Biochemist: What is the target, and where does the binder sit?

Structural biologist: It is a Caldanaerobacter subterraneus protein, possibly one domain, from the family of class C beta-lactamases and other penicillin-binding proteins. The site spans helices and loops, with a hydrophobic patch bordered by charged residues. All structures and outcomes here are computed, with no experimental check.

Biochemist: The target sequence is: MKVDTIFDLASVTKVMGTTQAIMKLVYENRLKVADKVVEFIPEFGQNGKEDITISDLLTHTSGLPAWKPIYYHASNSKDSLKYICALHLEYKPGTNRKYSDIGFMVLGYVIEIITGKRLDVYLREEIYLPLGMKNTLFNPFKYLENPRDKVAATSWGNPYEYKMIKEKNVYQVEENINEWNKWRNYTLIGEANDGNCFYANEGIAGHAGLFSTVSDLAVLGQLMLNGAFL

The starting nanobody is: QVQLVESGGGLVQAGGSLRLSCAASGISIDYKTVAWYRQDPGKQRALVARILPYGHTYYDDSVKGRFTISRDNAKNTVHLQMNSLKPEDTAVYYCNAFDLDERTDYWGQGTQVTVSS

Computed backbone of the complex, before any changes:
């Protein structure tokens, strides 16, 4: 791997994308971390979720499930959000801590409603390009010149999520492995490994799907160490 | 089939007022972020004001205290009340709505505002 190789950041997307956007919006007084999610997405208030705050999502204390195979139920961001809004909580908000991909998917939608821009557009225009991070983006094969020369392969399909649903020993999910059949069976290059991002959110999500280089990440990492904002 | 139509632009003397309206058809503005942008010839569109689905507002510093964005969900319209107008406010004003469900936005065709000294 070279410093200019573009690779799938997976859950590092939460820190290098979504959290940076939230911090920028807070700095600009467009959002407070104490704000309730329903102030931005009213349908989120179903099933005891009306009091969940932005802070609860950021700190993984919302009560949302850690993970669900949303792609069994949704093939686009609209239906993904509808599915998430209908979820039941696993615990009362603020009473436990459980790392949640779903919480960061919600933060991605909140960013979109506040900014009036798709998440990938906002992040690239307002954070990455101003910092010179030209190789930090979602869906790199859609937007880069000659992406096959620049983007690292990740895995053959996504055997980890297949195994999680089949064996049910990491997450307690009700879905049956045999009732969904769109599993990728090729080497992934420039496609998000994360199934909820790829299948259910067009490759653009607050929890996963960002691609970058070591060089670009070092730029943003140095900014964070200095306590600076854009 | 989605359409945003601006109205209420025109010529006004400095210190005067105008009220812009944006009528939406083919979509409901319920639960959508709606904004006004303005554009000088040869420049990029700049945000003037934004209103979120439940009424939270944001204003560019250059118009704060002079302009007020409001929404009327029952009439499917958004307004920009522009007071104490300055020659620098001369621009084409565009209505914008962002649809979270479709992850896309819509633009009106614009209305000219001209503020004379």
């Amino acid at each position: 791997m070279k410093v200019d190789t573009i690779f799938d950041l997976a859950s590092v997307t939460k820190v290098m994308g979504t959290t940076q956007a939230i911090m920028k919006l807070v700095y600009e007084n467009r959002l407070k971390v104490a704000d309730k999610v329903v102030e931005f997405i009213p349908e989120f208030g179903q099933n005891g979720k009306e009091d969940i705050t932005i802070s609860d999502l950021l700190t993984h204390t919302s009560g949302l499930p850690a993970w669900k195979p949303i792609y069994y139920h949704a093939s686009n961001s609209k239906d993904s959000l509808k599915y998430i809004c209908a979820l039941h909580l696993e615990y009362k908000p603020g009473t436990n801590r459980k790392y949640s991909d779903i919480g960061f998917m919600v933060l991605g939608y909140v960013i979109e409603i506040i900014t009036g821009k798709r998440l990938d557009v906002y992040l690239r225009e307002e954070i990455y390009l101003p910092l010179g991070m030209k190789n930090t983006l979602f869906n790199p094969f859609k937007y880069l010149e000659n992406p096959r020369d620049k983007v690292a392969a990740t895995s053959w399909g996504n055997p980890y999520e297949y195994k999680m649903i089949k064996e049910k020993n990491v997450y307690q999910v009700e879905e049956n492995i045999n009732e969904w059949n769109k599993w990728r069976n090729y080497t992934l290059i420039g496609e998000a490994n994360d199934g909820n991002c790829f299948y259910a959110n067009e490759g653009i999500a607050g929890h996963a799907g960002l691609f970058s280089t070591v060089s670009d990440l070092a730029v943003l990492g140095q900014l964070m160490l200095n306590g600076a904002f854009l | 089939q989605v359409q945003l139509v601006e109205s209420g632009g025109g010529l006004v003397q400095a210190g005067g007022s105008l009220r812009l309206s944006c009528a939406a058809s083919g979509i409901s503005i319920d639960y959508k972020t709606v904004a006004w942008y303005r554009q000088d010839p040869g420049k990029q569109r700049a945000l003037v004001a934004r209103i979120l689905p439940y009424g939270h507002t944001y204003y560019d510093d250059s118009v704060k205290g002079r302009f007020t964005i409001s929404r009327d969900n029952a009439k499917n319209t958004v307004h920009l009340q522009m007071n104490s107008l300055k020659p620098e406010d001369t621009a084409v004003y565009y209505c914008n709505a962002f649809d979270l469900d479709e992850r896309t936005d819509y633009w009106g065709q614009g209305t000219q505002v001209t503020v004379s000294s």

Numbering runs sequentially along each chain, without an antibody scheme. With this nanobody as the template, the best design so far, what comes of asparagine in place of Tyr31, alanine in place of Tyr54 and aspartate in place of Phe98?

Structural biologist: A predicted loss, with no reliable pose. In the template, Tyr54 rests on target Pro42, and Phe98 on target Glu112, Gly116 and Lys117. Aspartate might repel Glu112, though its effect is not isolated.

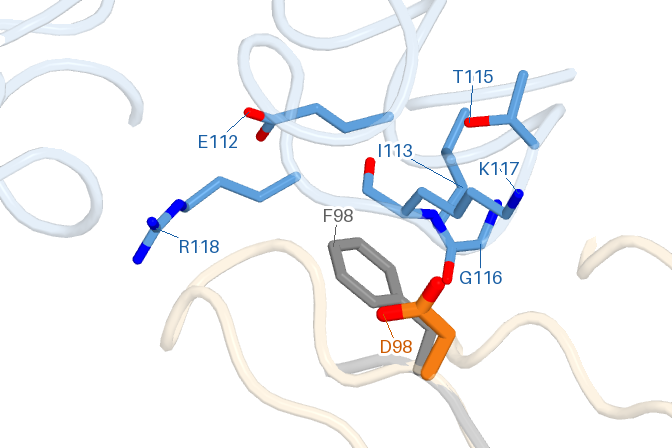
Aspartate (new, orange) in place of Phe98 (old, gray), overlaid on the template pose near target Glu112 and Lys117 (blue). These views use one predicted model apiece and draw its polar contacts as dashes; the text counts only contacts that most of the models share.

Biochemist: And tryptophan in place of Arg50, isoleucine in place of Pro53 and tyrosine in place of Asp101?

Structural biologist: That ranks lower, and its placement is uncertain. Arg50 hydrogen-bonds to the backbone of target Thr115, while Pro53 and Asp101 touch target Ile113 and Lys78. Tryptophan may be unable to reproduce arginine's bond.

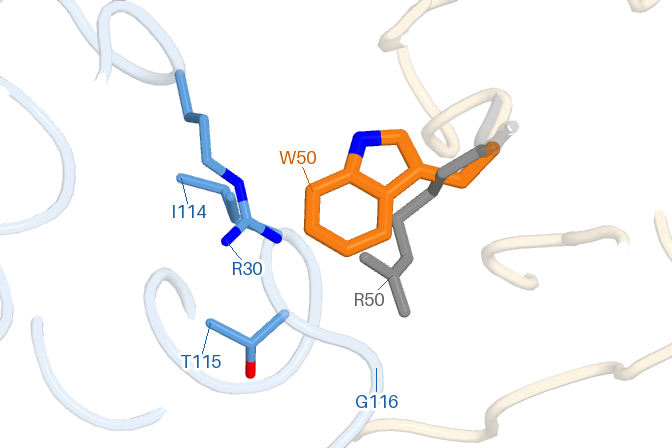
Tryptophan in place of Arg50, overlaid on the template pose near target Arg30 and Thr115.

Biochemist: What about leucine in place of Tyr54, lysine in place of Asp101 and tyrosine in place of Arg103?

Structural biologist: The modelled interaction gets weaker, and no clear pose emerges. Arg103 forms salt bridges with target Glu112 and Glu202 and hydrogen bonds to the target backbone at Asn201 and Ile204. Neutral tyrosine cannot supply those bridges.

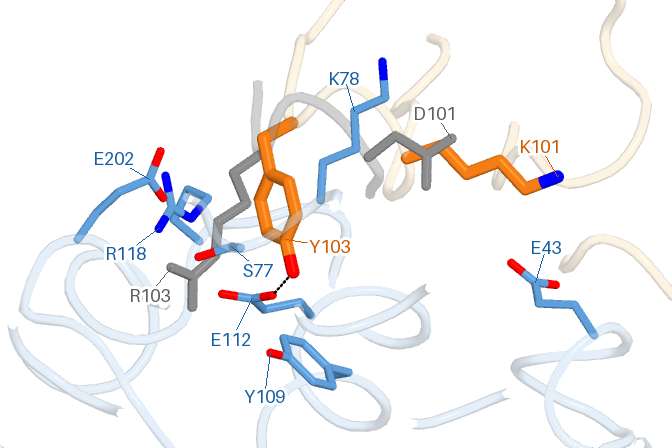
Tyrosine in place of Arg103 and lysine in place of Asp101, near target Lys78, Glu112 and Glu202.

Biochemist: Histidine in place of Tyr31, tryptophan in place of Leu100 and glycine in place of Arg103?

Structural biologist: A predicted loss, with no trustworthy arrangement. Glycine removes arginine's side chain entirely, and tryptophan may crowd the spot where Leu100 meets target Glu112 and Ile113.

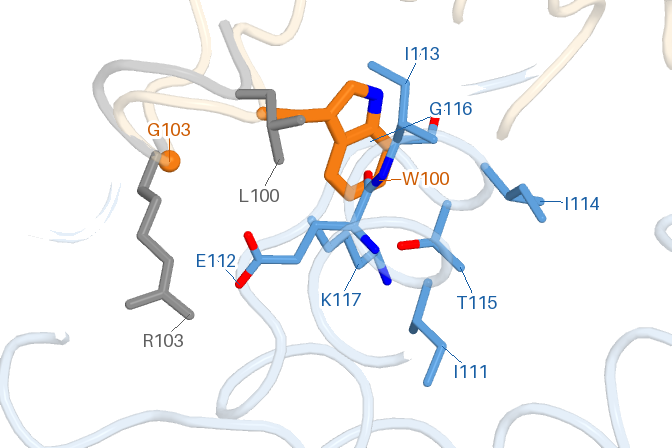
Tryptophan in place of Leu100 and glycine in place of Arg103, overlaid on the template pose near target Glu112 and Ile113.

Biochemist: How about methionine in place of Leu52 and phenylalanine in place of Arg103?

Structural biologist: It ranks lower and cannot be placed reliably. Methionine could plausibly cover target Phe40 and Ile114 as Leu52 does, so I suspect the missing positive charge.

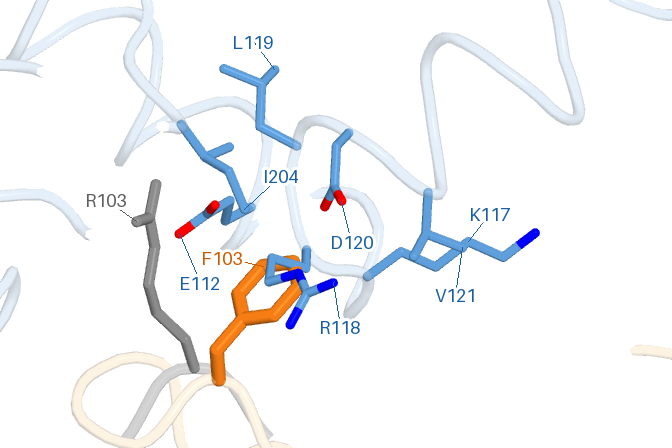
Phenylalanine in place of Arg103, overlaid on the template pose near target Glu112 and Ile204.

Biochemist: Proline in place of both Tyr31 and Tyr58?

Structural biologist: The modelled interaction weakens, leaving the pose undefined. Tyr31 has no steady partner, but Tyr58 lies against target Arg30. Proline removes that aromatic surface and may distort the backbone.

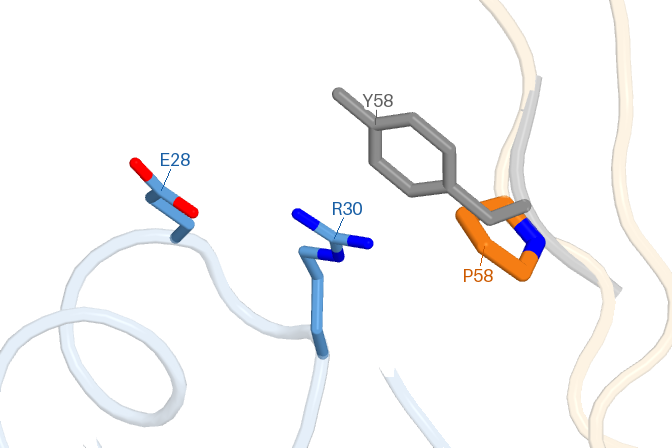
Proline in place of Tyr58, overlaid on the template pose near target Glu28 and Arg30.

Biochemist: What of lysine in place of His56 and tyrosine in place of Asp101?

Structural biologist: A large predicted gain, and both enter the template. His56 has no steady contact, whereas Lys56 forms a salt bridge with target Asp35. Asp101 touches only target Lys78; Tyr101 also reaches Leu81 and Lys82 and hydrogen-bonds to Glu43. Next door, binder Glu102 gains a salt bridge to Lys78. Both charge pairing and broader packing may contribute.

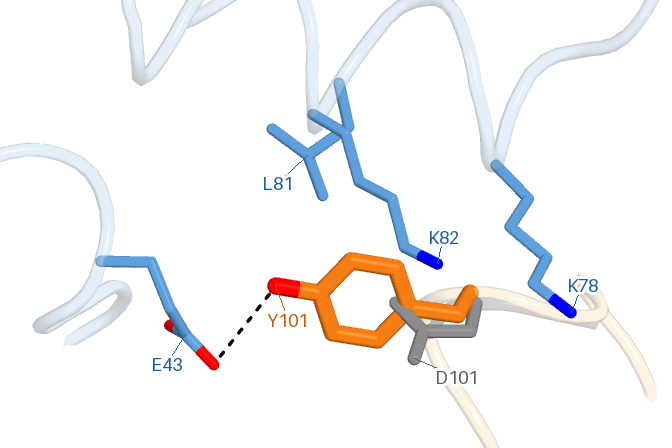
Tyrosine in place of Asp101, near target Glu43, Lys78, Leu81 and Lys82.

Biochemist: Next, phenylalanine in place of Leu52 and tyrosine in place of Arg103?

Structural biologist: It ranks far lower, without a dependable pose. Position 52 stays hydrophobic, so losing arginine's salt bridges seems the likelier cause.

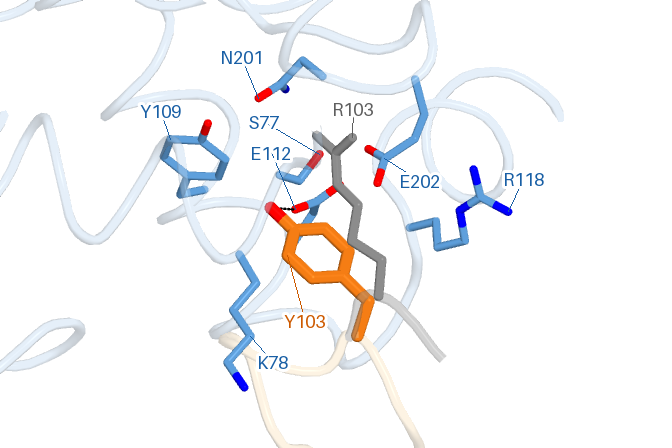
Tyrosine in place of Arg103, near target Glu112 and Glu202.

Biochemist: Aspartate in place of Arg50 and histidine in place of Phe98?

Structural biologist: A large predicted loss, with the placement unresolved. Arg50 sits near the like charge of target Arg30, so an acid looks attractive, but it probably forfeits the backbone bond. Histidine also makes Phe98's packing surface more polar.

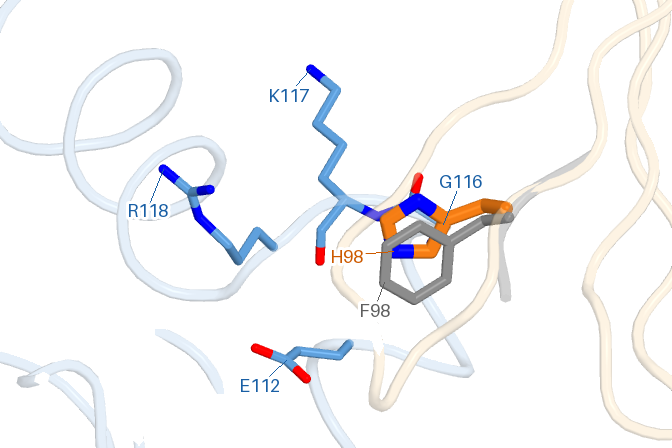
Histidine in place of Phe98, overlaid on the template pose near target Glu112, Gly116 and Lys117.

Biochemist: And glutamine in place of Leu52 with tryptophan in place of Tyr54?

Structural biologist: The modelled interaction gets much weaker, and the pose is unreliable. Polar glutamine probably suits target Phe40 and Ile114 poorly, and tryptophan may be too bulky beside target Pro42.

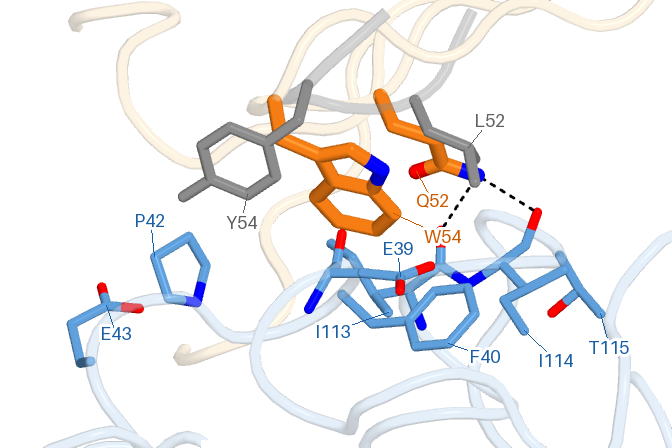
Tryptophan in place of Tyr54 and glutamine in place of Leu52, near target Phe40, Pro42 and Ile114.

Biochemist: What about leucine in place of Lys32, isoleucine in place of Leu100 and lysine in place of Thr104?

Structural biologist: This step ranks higher and becomes the template. Positions 32 and 104 have no steady partners before or after. Ile100 keeps leucine's contacts with target Leu81, Tyr109, Glu112 and Ile113 but loses Ile41. The contacts do not explain the gain.

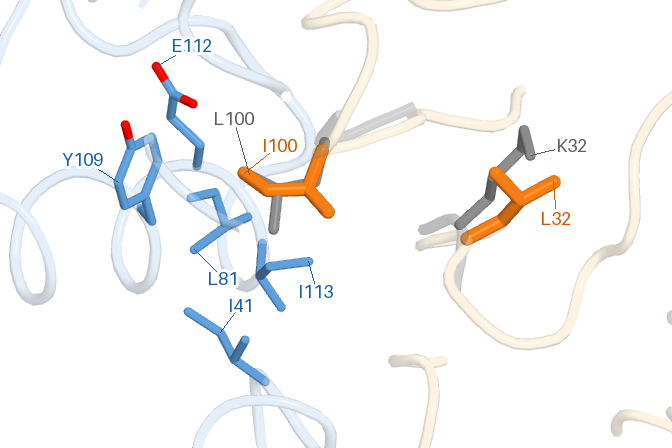
Isoleucine in place of Leu100 and leucine in place of Lys32, with target Leu81, Tyr109 and Ile113.

Biochemist: Leucine in place of Tyr54, alone?

Structural biologist: A predicted gain, carried forward. Leucine keeps the contact with target Pro42 and adds Glu39, although binder Ile100 slips off target Leu81. An aliphatic side chain apparently suffices here, suggesting that the earlier loss involving this edit comes from its companions.

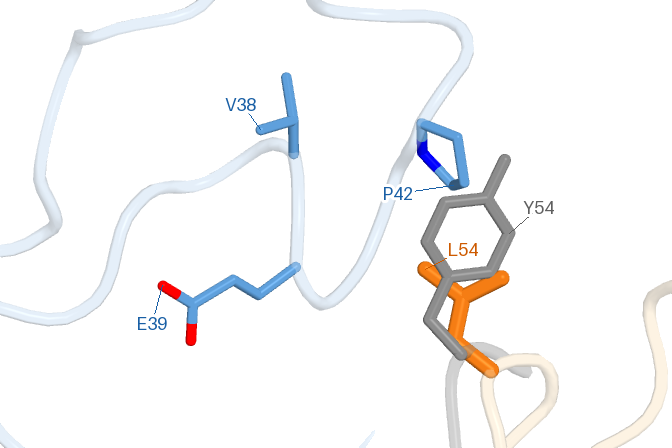
Leucine in place of Tyr54, near target Glu39 and Pro42.

Biochemist: Phenylalanine in place of Leu52 and glutamate in place of Asp105?

Structural biologist: The modelled interaction gets much stronger, and the template takes both. Phe52 meets the same target residues as leucine, Phe40, Ile113 and Ile114, perhaps filling that patch better. Glu105 grazes target Gly116, where aspartate has no steady contact. Binder Arg50 also gains a bond to the backbone of target Ile114. Neither edit can take sole credit.

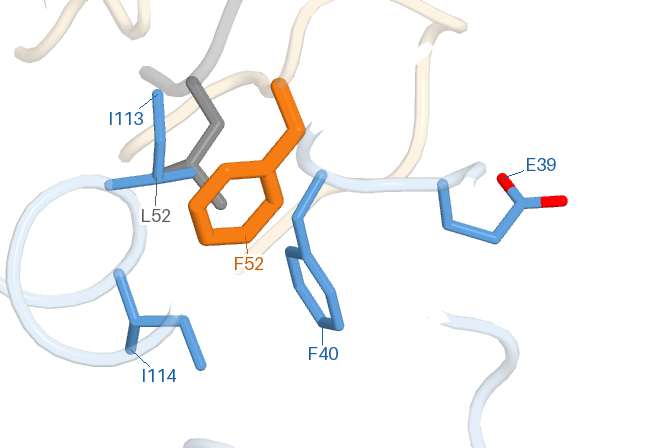
Phenylalanine in place of Leu52, near target Phe40, Ile113 and Ile114.

Biochemist: Then tyrosine in place of Phe52 and leucine in place of Tyr58?

Structural biologist: That ranks far lower. Tyr52 gains a backbone hydrogen bond to target Ile114 but loses Ile113. Tyr58 covers target Asn29 and Arg30, leucine only Arg30. The new bond may not repay the lost packing.

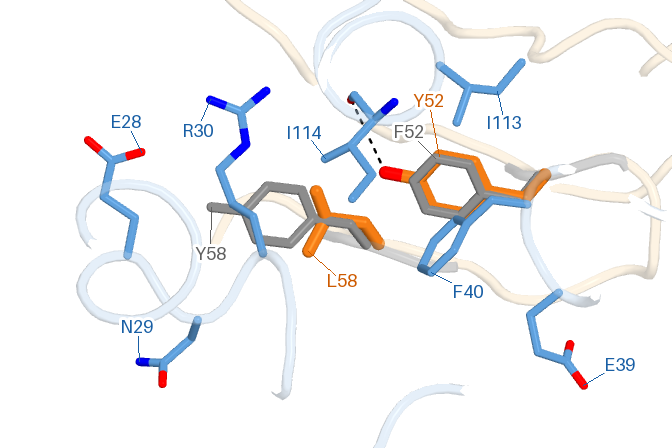
Tyrosine in place of Phe52 and leucine in place of Tyr58, near target Arg30, Phe40 and Ile114.

Biochemist: Proline in place of Tyr31, leucine in place of Phe52 and histidine in place of Phe98?

Structural biologist: A large predicted loss, with no credible pose. The template's three rings lie against target Pro42, the Phe40 patch and the Gly116 loop, respectively, and disturbing any could matter.

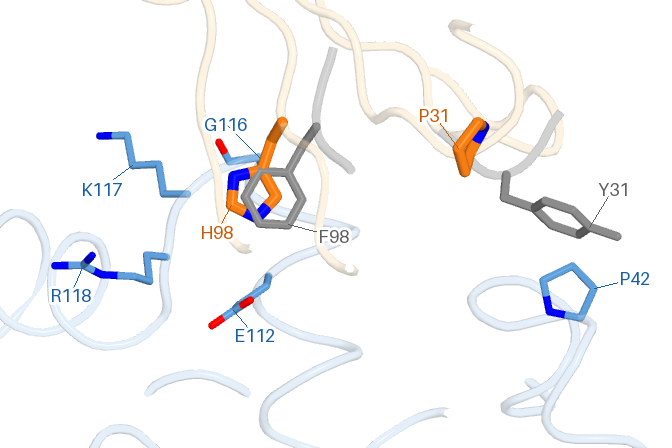
Histidine in place of Phe98 and proline in place of Tyr31, with target Pro42, Glu112 and Gly116.

Biochemist: How about histidine in place of Tyr58 and tyrosine in place of Arg103?

Structural biologist: The modelled interaction becomes far weaker. His58 keeps target Arg30 but loses Asn29. Tyr103 hydrogen-bonds to target Glu112, probably a poor exchange for arginine's salt bridges and backbone bonds. Binder Thr33 and Arg50 also lose bonds to the target backbone.

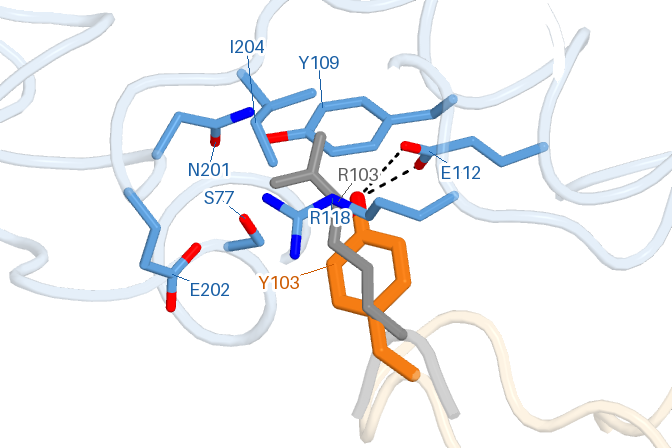
Tyrosine in place of Arg103, near target Glu112, Asn201, Glu202 and Ile204.

Biochemist: And alanine in place of Tyr58?

Structural biologist: It ranks far lower. Alanine reaches neither target Asn29 nor Arg30. This lone edit shows that the prediction depends on Tyr58, probably because its ring offers those side chains a broad surface.

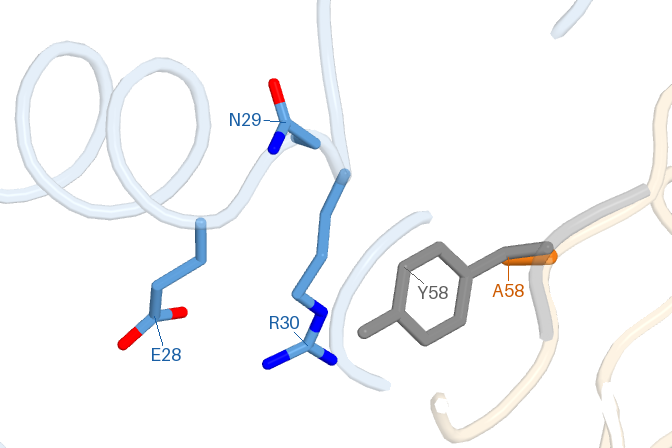
Alanine in place of Tyr58, near target Asn29 and Arg30.

Biochemist: Which design is best overall?

Structural biologist: The template carrying Leu32, Phe52, Leu54, Lys56, Ile100, Tyr101, Lys104 and Glu105 ranks far higher than the start, with a confidently predicted interface. Its sequence is: QVQLVESGGGLVQAGGSLRLSCAASGISIDYLTVAWYRQDPGKQRALVARIFPLGKTYYDDSVKGRFTISRDNAKNTVHLQMNSLKPEDTAVYYCNAFDIYERKEYWGQGTQVTVSS

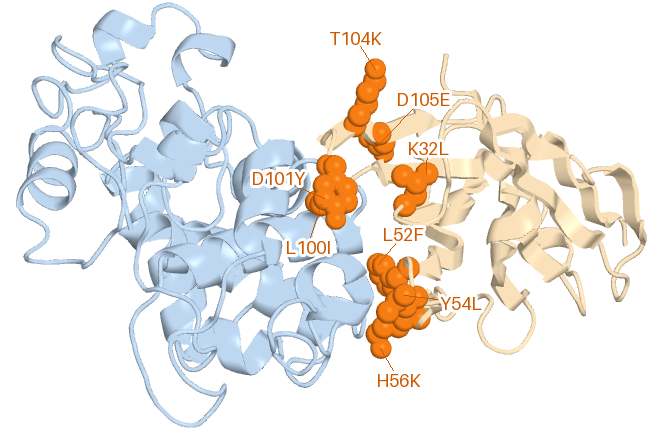
The final complex, with the target pale blue, the binder pale orange and the changed side chains as orange spheres.

Biochemist: So what does this target want from a binder?

Structural biologist: The predictions favor a hydrophobic center: phenylalanine at 52 against target Phe40, Ile113 and Ile114, leucine at 54 on target Pro42, phenylalanine at 98 and an aliphatic residue at 100. Around it they favor tyrosines at 58 and 101, backbone bonds from binder Thr33 and Arg50, and matched charges: Arg103 with target Glu112 and Glu202, and Lys56 with target Asp35.

They argue against shrinking Tyr58. Uncharged residues at 103 and polar ones at 52 or 98 also look best avoided, though that evidence comes only from combined edits.